# Mutating a minibinder against an MSMEG_0570 family protein

The starting design was a helical minibinder of 73 residues, set against a bacterial protein of the MSMEG_0570 family.

Target sequence: MPEMTFRVRWPDGVEQRCYSPSLVVHEHFSIDDCYTVADFVERTGRAMAEASDRVRARFGFACTSAAATAEAVSRAAARYPGDAAVRVVAMHPPLEAS

Starting binder sequence: MSIEEMVELLASMPREKALKFLRFIRRRYGSKIAQAVLKQLHKRLSKGSSESRKKAEHLIHSFIAEEEADERR

Here is the predicted structure of the unmutated complex.
């Protein structure tokens, strides 16, 4: 299973590469889509919570990488208005066709 | 090979080799042994660098993905 990353472009054009411990992010946002900053923070928070819950269910502990990603996104987002636009510009690996 | 020996090997391996070895452990010794190895590995590596912790968590998520795929069969 390759390591997953996604890259976003914030409202001022700054790009940020983020780590995801799980492919679950594909269930919450998609490449080339735009979201408000507030909505993207919520989506990322839900995705990382889901990833962590899967670890806790089988192992009894939380996933620190998931928490770190949720925090990194939230921290970066604090620099922008919640109604400004952010775009998902890359996701690796991409969503597989079913 | 003991669980402790498997943990030592996984801890010392580069991530790509560790992933392949974990898949071997799961296939050869079963899911319960693989899970026990991962619990112990996580305990050891969580005391280390953030990169060590990420390695343990990456292996855990790979294991979960394989378990979930098998459950769908």
């Amino acid at each position: 299973m390759p390591e997953m990353t996604f890259r976003v472009r914030w409202p001022d054009g700054v790009e940020q590469r983020c780590y995801s411990p799980s492919l679950v992010v594909h269930e919450h946002f998609s490449i080339d889509d735009c979201y408000t900053v507030a909505d993207f923070v919520e989506r990322t928070g839900r995705a990382m919570a889901e990833a962590s819950d899967r670890v806790r269910a089988r192992f009894g502990f939380a996933c620190t990488s998931a928490a770190a990603t949720a925090e990194a996104v939230s921290r970066a987002a604090a620099r922008y208005p919640g109604d400004a636009a952010v775009r998902v510009v890359a996701m690796h690996p991409p969503l597989e066709a079913s | 090979m003991s669980i402790e020996e498997m943990v030592e090997l996984l801890a010392s391996m580069p991530r790509e080799k560790a992933l392949k070895f974990l898949r071997f452990i799961r296939r050869r010794y079963g899911s319960k042994i693989a899970q026990a190895v991962l619990k112990q590995l996580h305990k050891r590596l969580s005391k280390g660098s953030s990169e060590s912790r990420k390695k343990a968590e990456h292996l855990i998520h790979s294991f979960i993905a394989e378990e979930e795929a098998d459950e769908r069969r």

All structures and binding changes described here are computational predictions, not experimental observations.

The binder's fourth helix supplied most of the interface. Its Ile60, His61 and Ile64 lay around the target's Val55, and its Glu57 hydrogen-bonded to the target's Thr64 and Ser65. Further along, binder Glu68 and Glu71 formed salt bridges with target Arg54 and Arg58, respectively. The third helix rested against the target's Phe59 and Phe61, while the second reached the target's N-terminus.

Each mutant was made from, and compared with, the best design so far, called the parent. Mutations always refer to the binder.

## Lys54 to Asp and His61 to Met

This mutant underperformed the starting design in silico. Asp54 exchanged the lysine's packing on target Tyr19 for a hydrogen bond to target Ser65. Met61 kept the histidine's contact with the target's Pro21 and reached Ser22, but lost Ala51, Val55 and Cys63. A flexible chain may have filled this site less well than a flat ring.

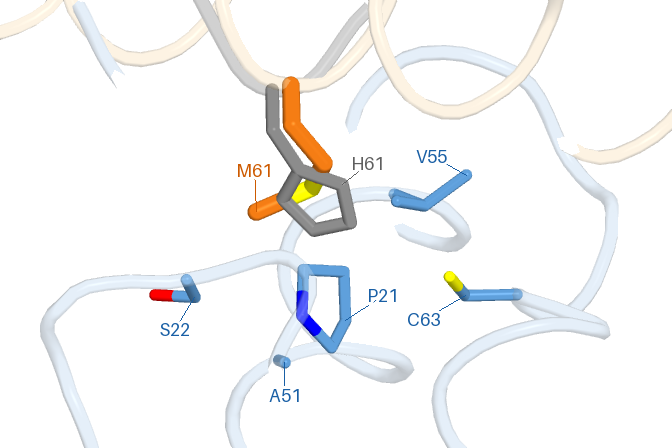
His61 to Met near target Pro21, Ser22, Ala51, Val55 and Cys63, with the old side chain gray, the new one orange and target residues blue. Dashes in these pictures mark polar contacts in a single prediction; only those that persist from model to model count as bonds in the text.

## His42 to Tyr and Lys54 to Arg

Computed binding went down with this pair. Tyr42 packed on target Phe61, as the histidine had. The binder's new Arg54 left target Tyr19 and only grazed target Ser65, so preserving the positive charge did not preserve the contact.

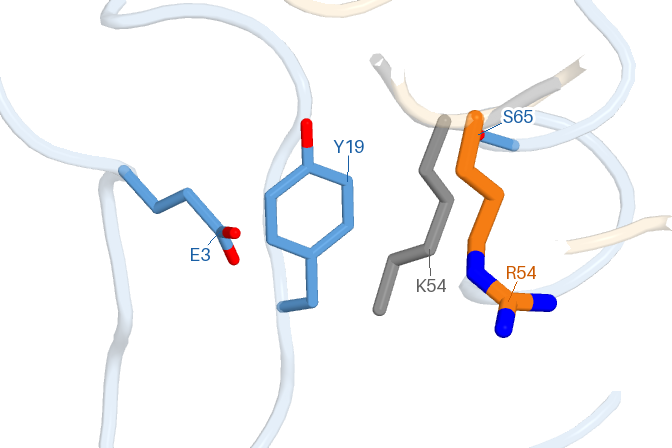
Lys54 to Arg, with target Glu3, Tyr19 and Ser65.

## Glu57 to Asp and Glu68 to Tyr

These mutations were predicted to weaken binding greatly. Asp57, one methylene shorter than glutamate, still hydrogen-bonded to target Ser65 but no longer engaged target Thr64. Uncharged Tyr68 gave up the salt bridge to target Arg54. A new bridge between binder Glu67 and target Arg58 apparently could not compensate.

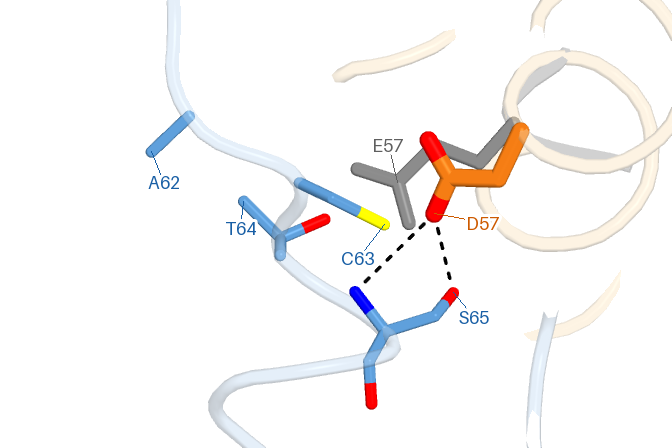
Glu57 to Asp beside target Ala62, Cys63, Thr64 and Ser65.

## Glu57 to Asp and Glu67 to Ala

The mutant ranked lower than the parent. Asp57 again lost its packing and hydrogen bonds with target Thr64, suggesting that this loop called for glutamate's reach. Ala67 also gave up most of the packing on target Arg58, so either shortening could have contributed.

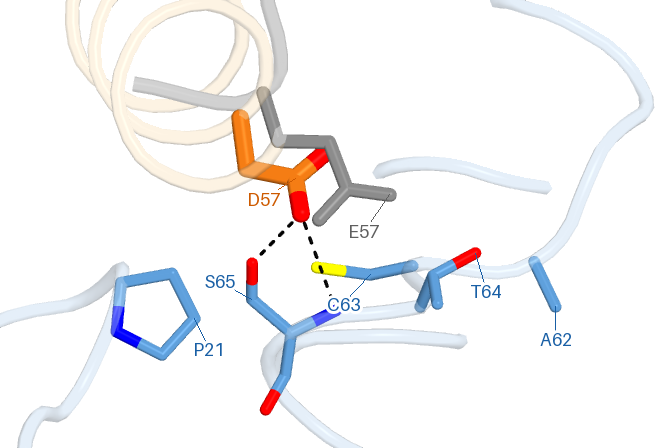
Glu57 to Asp, with target Pro21 and the loop from Ala62 to Ser65.

## Leu38 to Val and Glu68 to Asp

Together, these substitutions were predicted to diminish binding. Val38 still packed on target Phe59. Asp68 switched its salt bridge from the target's Arg54 to Arg58, which binder Glu67 now bridged too. Concentrating the acids on the same arginine may have been less useful than pairing with both.

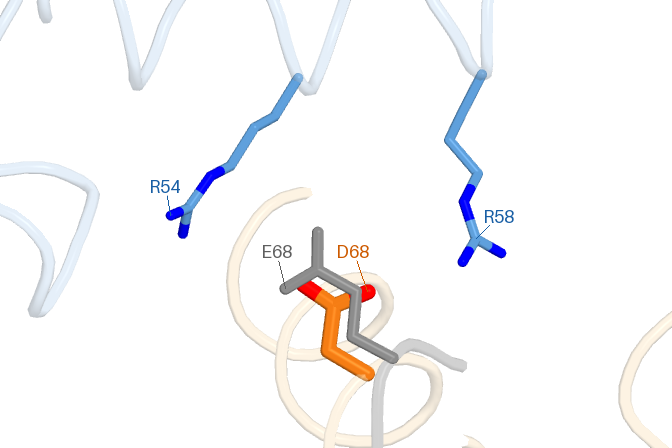
Glu68 to Asp, with target Arg54 and Arg58.

## Ser50 to Pro and Arg53 to Val

This mutant outperformed the parent in silico and replaced it. Neither serine nor proline at position 50 touched the target steadily, and Val53 only brushed target Thr64, where the arginine had packed. Binder Lys54, however, gained a salt bridge to target Glu3. Proline often suits the start of a helix and may have steadied this one, though its effect was not isolated.

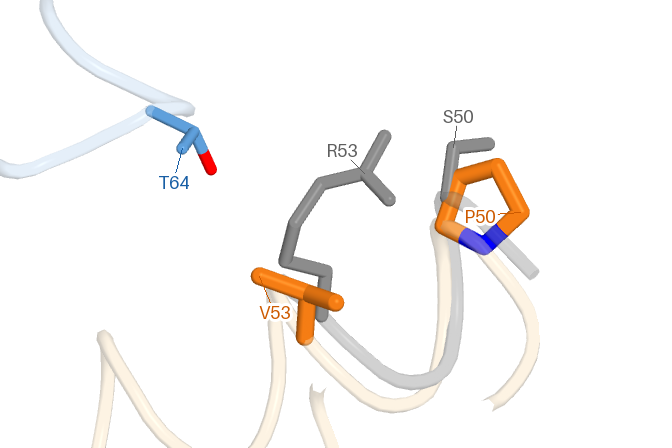
Arg53 to Val and Ser50 to Pro, with target Thr64.

## His42 to Asp and Glu68 to Asn

Computed binding fell sharply, and the mutant could not be placed reliably on the target. In the parent, His42 packed on target Phe61 and Glu68 paired with target Arg54. Aspartate is a poor partner for an aromatic face, and asparagine cannot form a salt bridge, so both contacts were plausibly compromised.

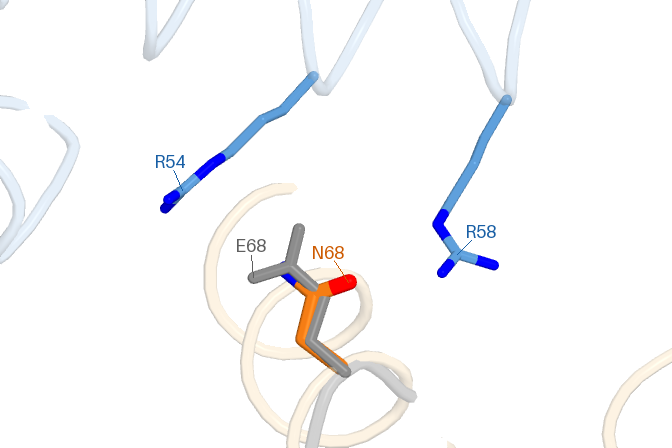
Glu68 to Asn laid onto the parent's pose, with target Arg54 and Arg58.

## Gln35 to Tyr and Ile64 to Thr

The pair ranked far lower, with no dependable binding arrangement. The parent's Gln35 had hydrogen-bonded to the backbone of target Arg58 and packed on target Phe59, while Ile64 covered the target's Arg54, Val55 and Phe59. Threonine probably offered this patch too little nonpolar surface, although the bulky tyrosine may also have interfered.

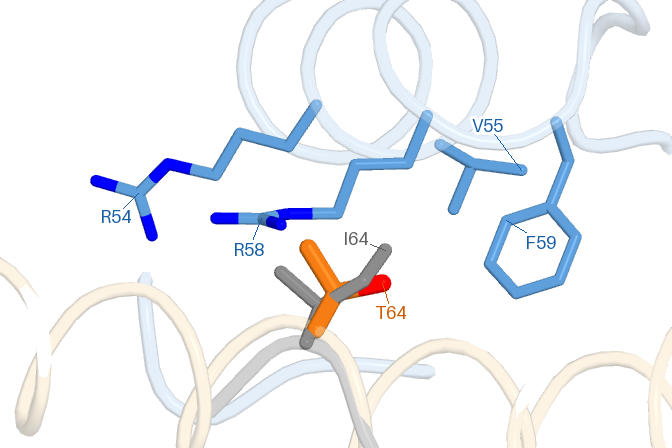
Ile64 to Thr, with target Arg54, Val55, Arg58 and Phe59.

## Lys32 to Glu and His58 to Phe

These mutations were predicted to strengthen binding and were carried forward. Position 32 made no steady target contact before or after. Phe58 lost the histidine's hydrogen bond to the backbone of target Met1 but packed on both Met1 and Glu3. Binder His61 and Ser62 gained packing on target Pro2, while binder Lys54 lost its bridge to target Glu3. Broader packing on the target's N-terminus may have outweighed the polar losses.

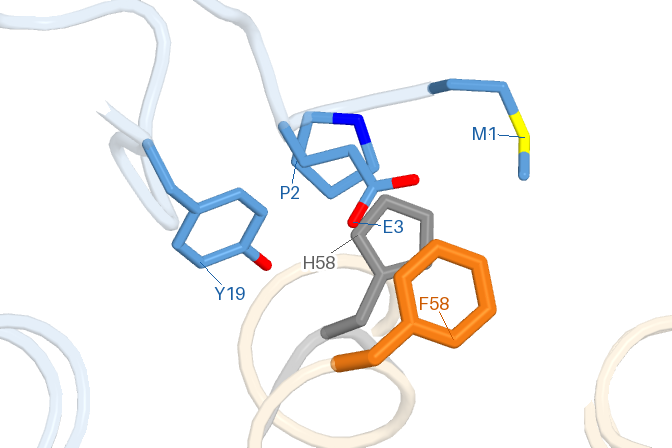
His58 to Phe, with target Met1, Pro2, Glu3 and Tyr19.

## Ala65 to Gln and Glu66 to Asp

Computed binding went up, making this mutant the new parent. Where alanine had made no steady contact, the longer Gln65 packed on target Pro2 and hydrogen-bonded to the backbone of target Met1. Position 66 stayed clear of the target, and binder Leu19 lost its packing on target Met1. The glutamine was therefore the likelier source of the gain.

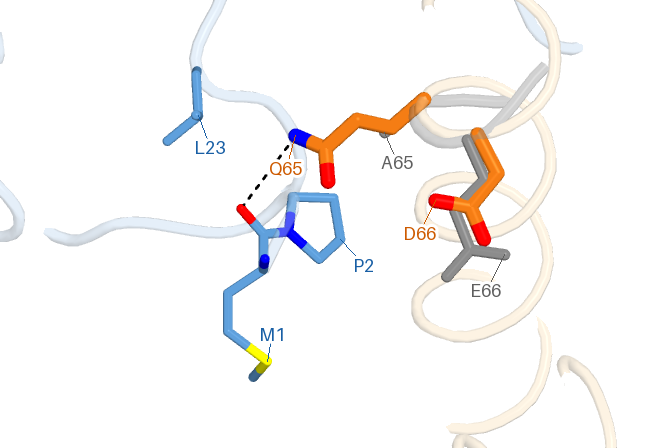
Ala65 to Gln and Glu66 to Asp, with target Met1, Pro2 and Leu23.

## Ile60 to Arg and His61 to Tyr

This mutant badly underperformed in silico and yielded no trustworthy complex. Ile60 had sat against the target's Val55, Phe59 and Phe61, and His61 among its Pro2, Pro21, Ala51, Val55 and Cys63. Arginine would bring charge into the first hydrophobic site, and tyrosine could crowd the second.

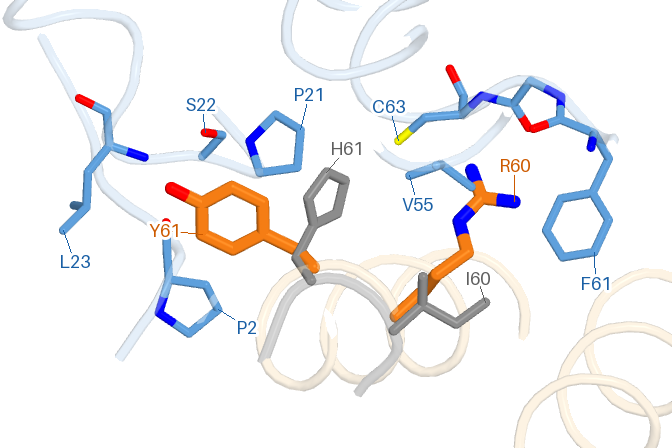
His61 to Tyr and Ile60 to Arg laid onto the parent's pose, with target residues including Pro2, Pro21, Val55, Phe61 and Cys63.

## Gln35 to Glu and Phe63 to Val

The two changes were predicted to diminish binding markedly. Glu35 still packed on target Phe59 but exchanged the backbone hydrogen bond to target Arg58 for a salt bridge, while binder Glu71 lost its own bridge to that arginine. Val63 no longer reached target Phe59. The new ion pair seemingly could not make up for the lost aromatic contact and other changes.

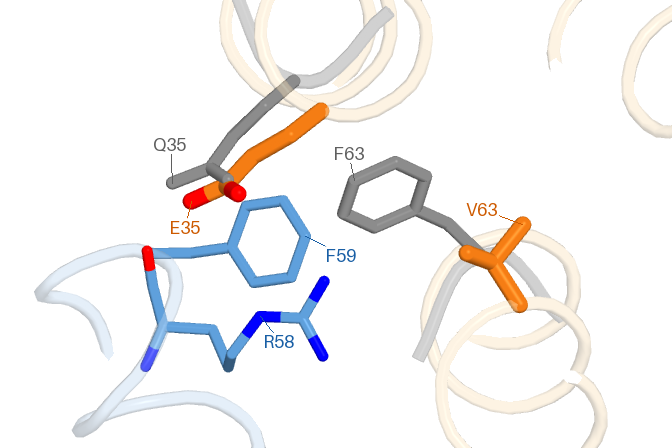
Gln35 to Glu and Phe63 to Val, with target Arg58 and Phe59.

## Glu57 to Asp and Ile60 to Val

This combination ranked below the parent. Val60 retained the isoleucine's contacts with target Val55, Phe59 and Phe61. Asp57 once more let go of target Thr64, and although binder Val53 now packed there, it could not replace the hydrogen bonds. The shortened acid was the more probable cause.

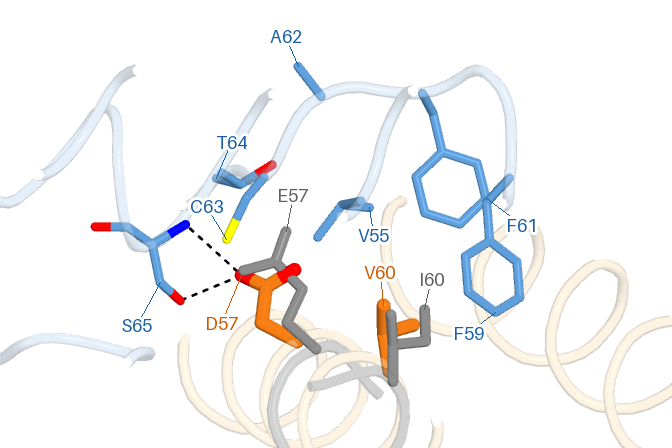
Glu57 to Asp and Ile60 to Val, with target Val55, Phe59, Phe61 and Ala62 to Ser65.

## Gln35 to Val and Ile60 to Ala

Computed binding was essentially unchanged, and the parent was retained. Val35 packed on target Phe59 without the hydrogen bond to target Arg58, and even Ala60 touched the same target residues as isoleucine. Binder Lys54 lost target Tyr19, and binder Glu71 lost target Arg58. None of these lost contacts appeared indispensable, and position 60 tolerated a small nonpolar residue in this pairing.

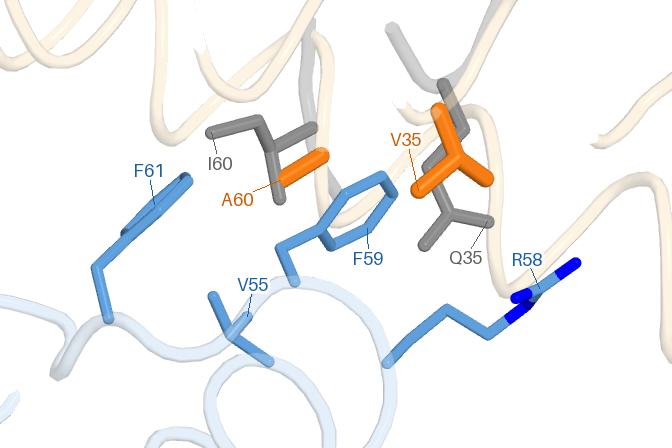
Ile60 to Ala and Gln35 to Val, with target Val55, Arg58, Phe59 and Phe61.

## Lys54 to Arg and Gln65 to Ala

The mutant was predicted to bind more weakly. This time the binder's Arg54 kept the packing on target Tyr19, and binder Val53 gained packing on target Thr64. Returning position 65 to alanine removed its contacts with target Met1 and Pro2. That supported a role for the glutamine, although a cost from the arginine could not be excluded.

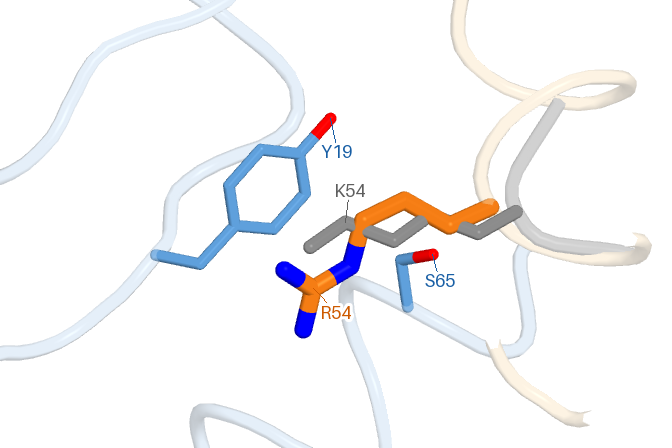
Lys54 to Arg, with target Tyr19 and Ser65.

## Leu38 to Pro and Glu67 to Ala

This pair underperformed the parent in silico. Pro38 scarcely met target Phe59, where leucine had packed, and proline tends to distort a helix from within. Ala67 lost the glutamate's salt bridge to target Arg58 and most of its packing. Either change could account for the decline.

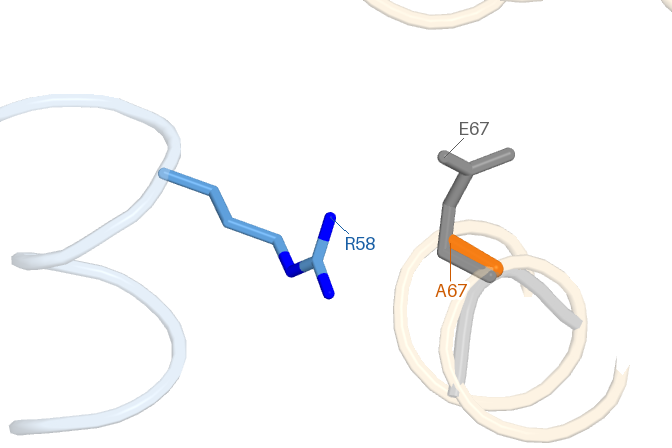
Glu67 to Ala beside target Arg58.

## Lys54 to Ala and Glu71 to Asp

Computed binding dropped steeply. Ala54 lost target Tyr19 and made only glancing contact with target Ser65, whereas Asp71 preserved the salt bridge to target Arg58. Binder Gln65 also lost its hydrogen bond to target Met1. Since the tyrosine contact had been lost before at little apparent cost, the contacts did not fully explain the size of this drop.

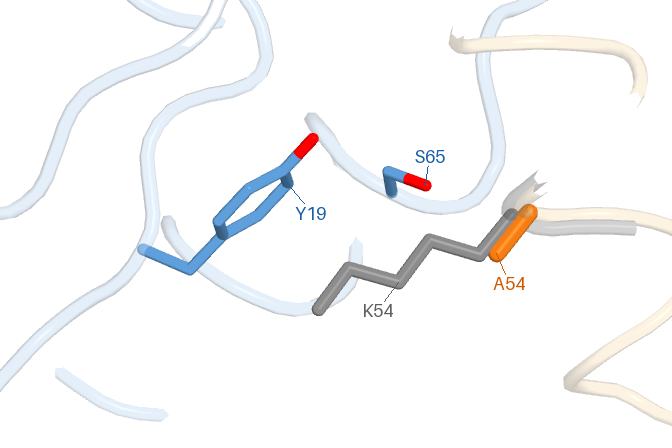
Lys54 to Ala, with target Tyr19 and Ser65.

## Leu38 to Ala and Glu67 to Lys

These substitutions were predicted to weaken binding. Ala38 still packed on target Phe59, though with a smaller side chain than leucine. Lys67 lay against target Arg58, replacing a salt bridge with neighbouring positive charges whose repulsion probably contributed.

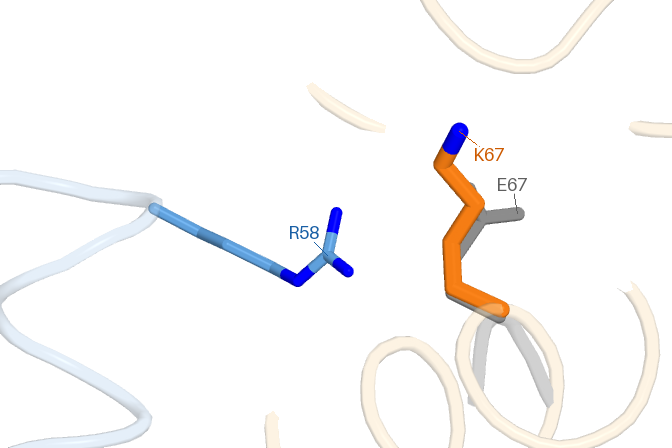
Glu67 to Lys beside target Arg58.

## Lys54 to Arg and Ile64 to Trp

The mutant ranked much lower than the parent. The binder's Arg54 stayed on target Tyr19, but Trp64 touched only the target's Arg54, losing Val55 and Phe59. Binder Gln35 gained packing on target Arg58, while binder Gln65 lost its hydrogen bond to target Met1. The indole was probably too large to sit where isoleucine had.

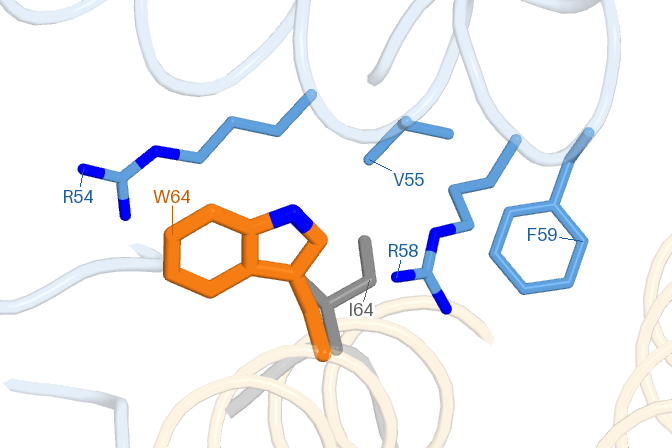
Ile64 to Trp, with target Arg54, Val55, Arg58 and Phe59.

## The resulting design

The best design combined Lys32 to Glu, Ser50 to Pro, Arg53 to Val, His58 to Phe, Ala65 to Gln and Glu66 to Asp. It far outperformed the starting design in silico, and its interface was predicted with confidence.

Final binder sequence: MSIEEMVELLASMPREKALKFLRFIRRRYGSEIAQAVLKQLHKRLSKGSPESVKKAEFLIHSFIQDEEADERR

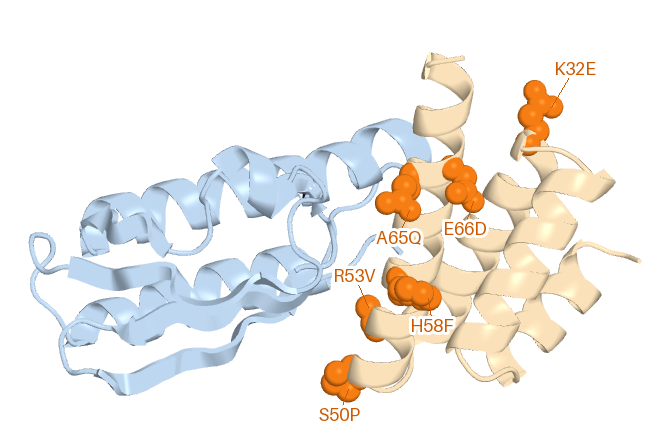
The final complex, with the target pale blue, the binder pale orange and side chains that differ from the start as orange spheres.

## What the target wants from a binder

Because mutations came in pairs, the preferences at single positions remain inferences. The predictions favored nonpolar cover for the target's Val55, Phe59 and Phe61, supplied by binder Leu38, Ile60, Phe63 and Ile64, with histidine rings at 42 and 61. Position 60 could be smaller, whereas position 64 appeared to need a medium-sized aliphatic side chain.

Around this core, they favored a full-length glutamate at 57 for the target's Thr64 and Ser65, and glutamates at 67, 68 and 71 near the target's arginines, although Glu68 made no steady contact in the final model. Binder Lys54 was best left alone. The predicted gains came with Phe58 and Gln65 against the target's N-terminus, and with Pro50 and Val53 near the start of the fourth helix.

The predictions argued against charge at binder positions 42 and 60, a polar or oversized residue at 64, replacing His61, shortening Glu57 or Phe63, proline at 38, and positive charge facing the target's Arg58.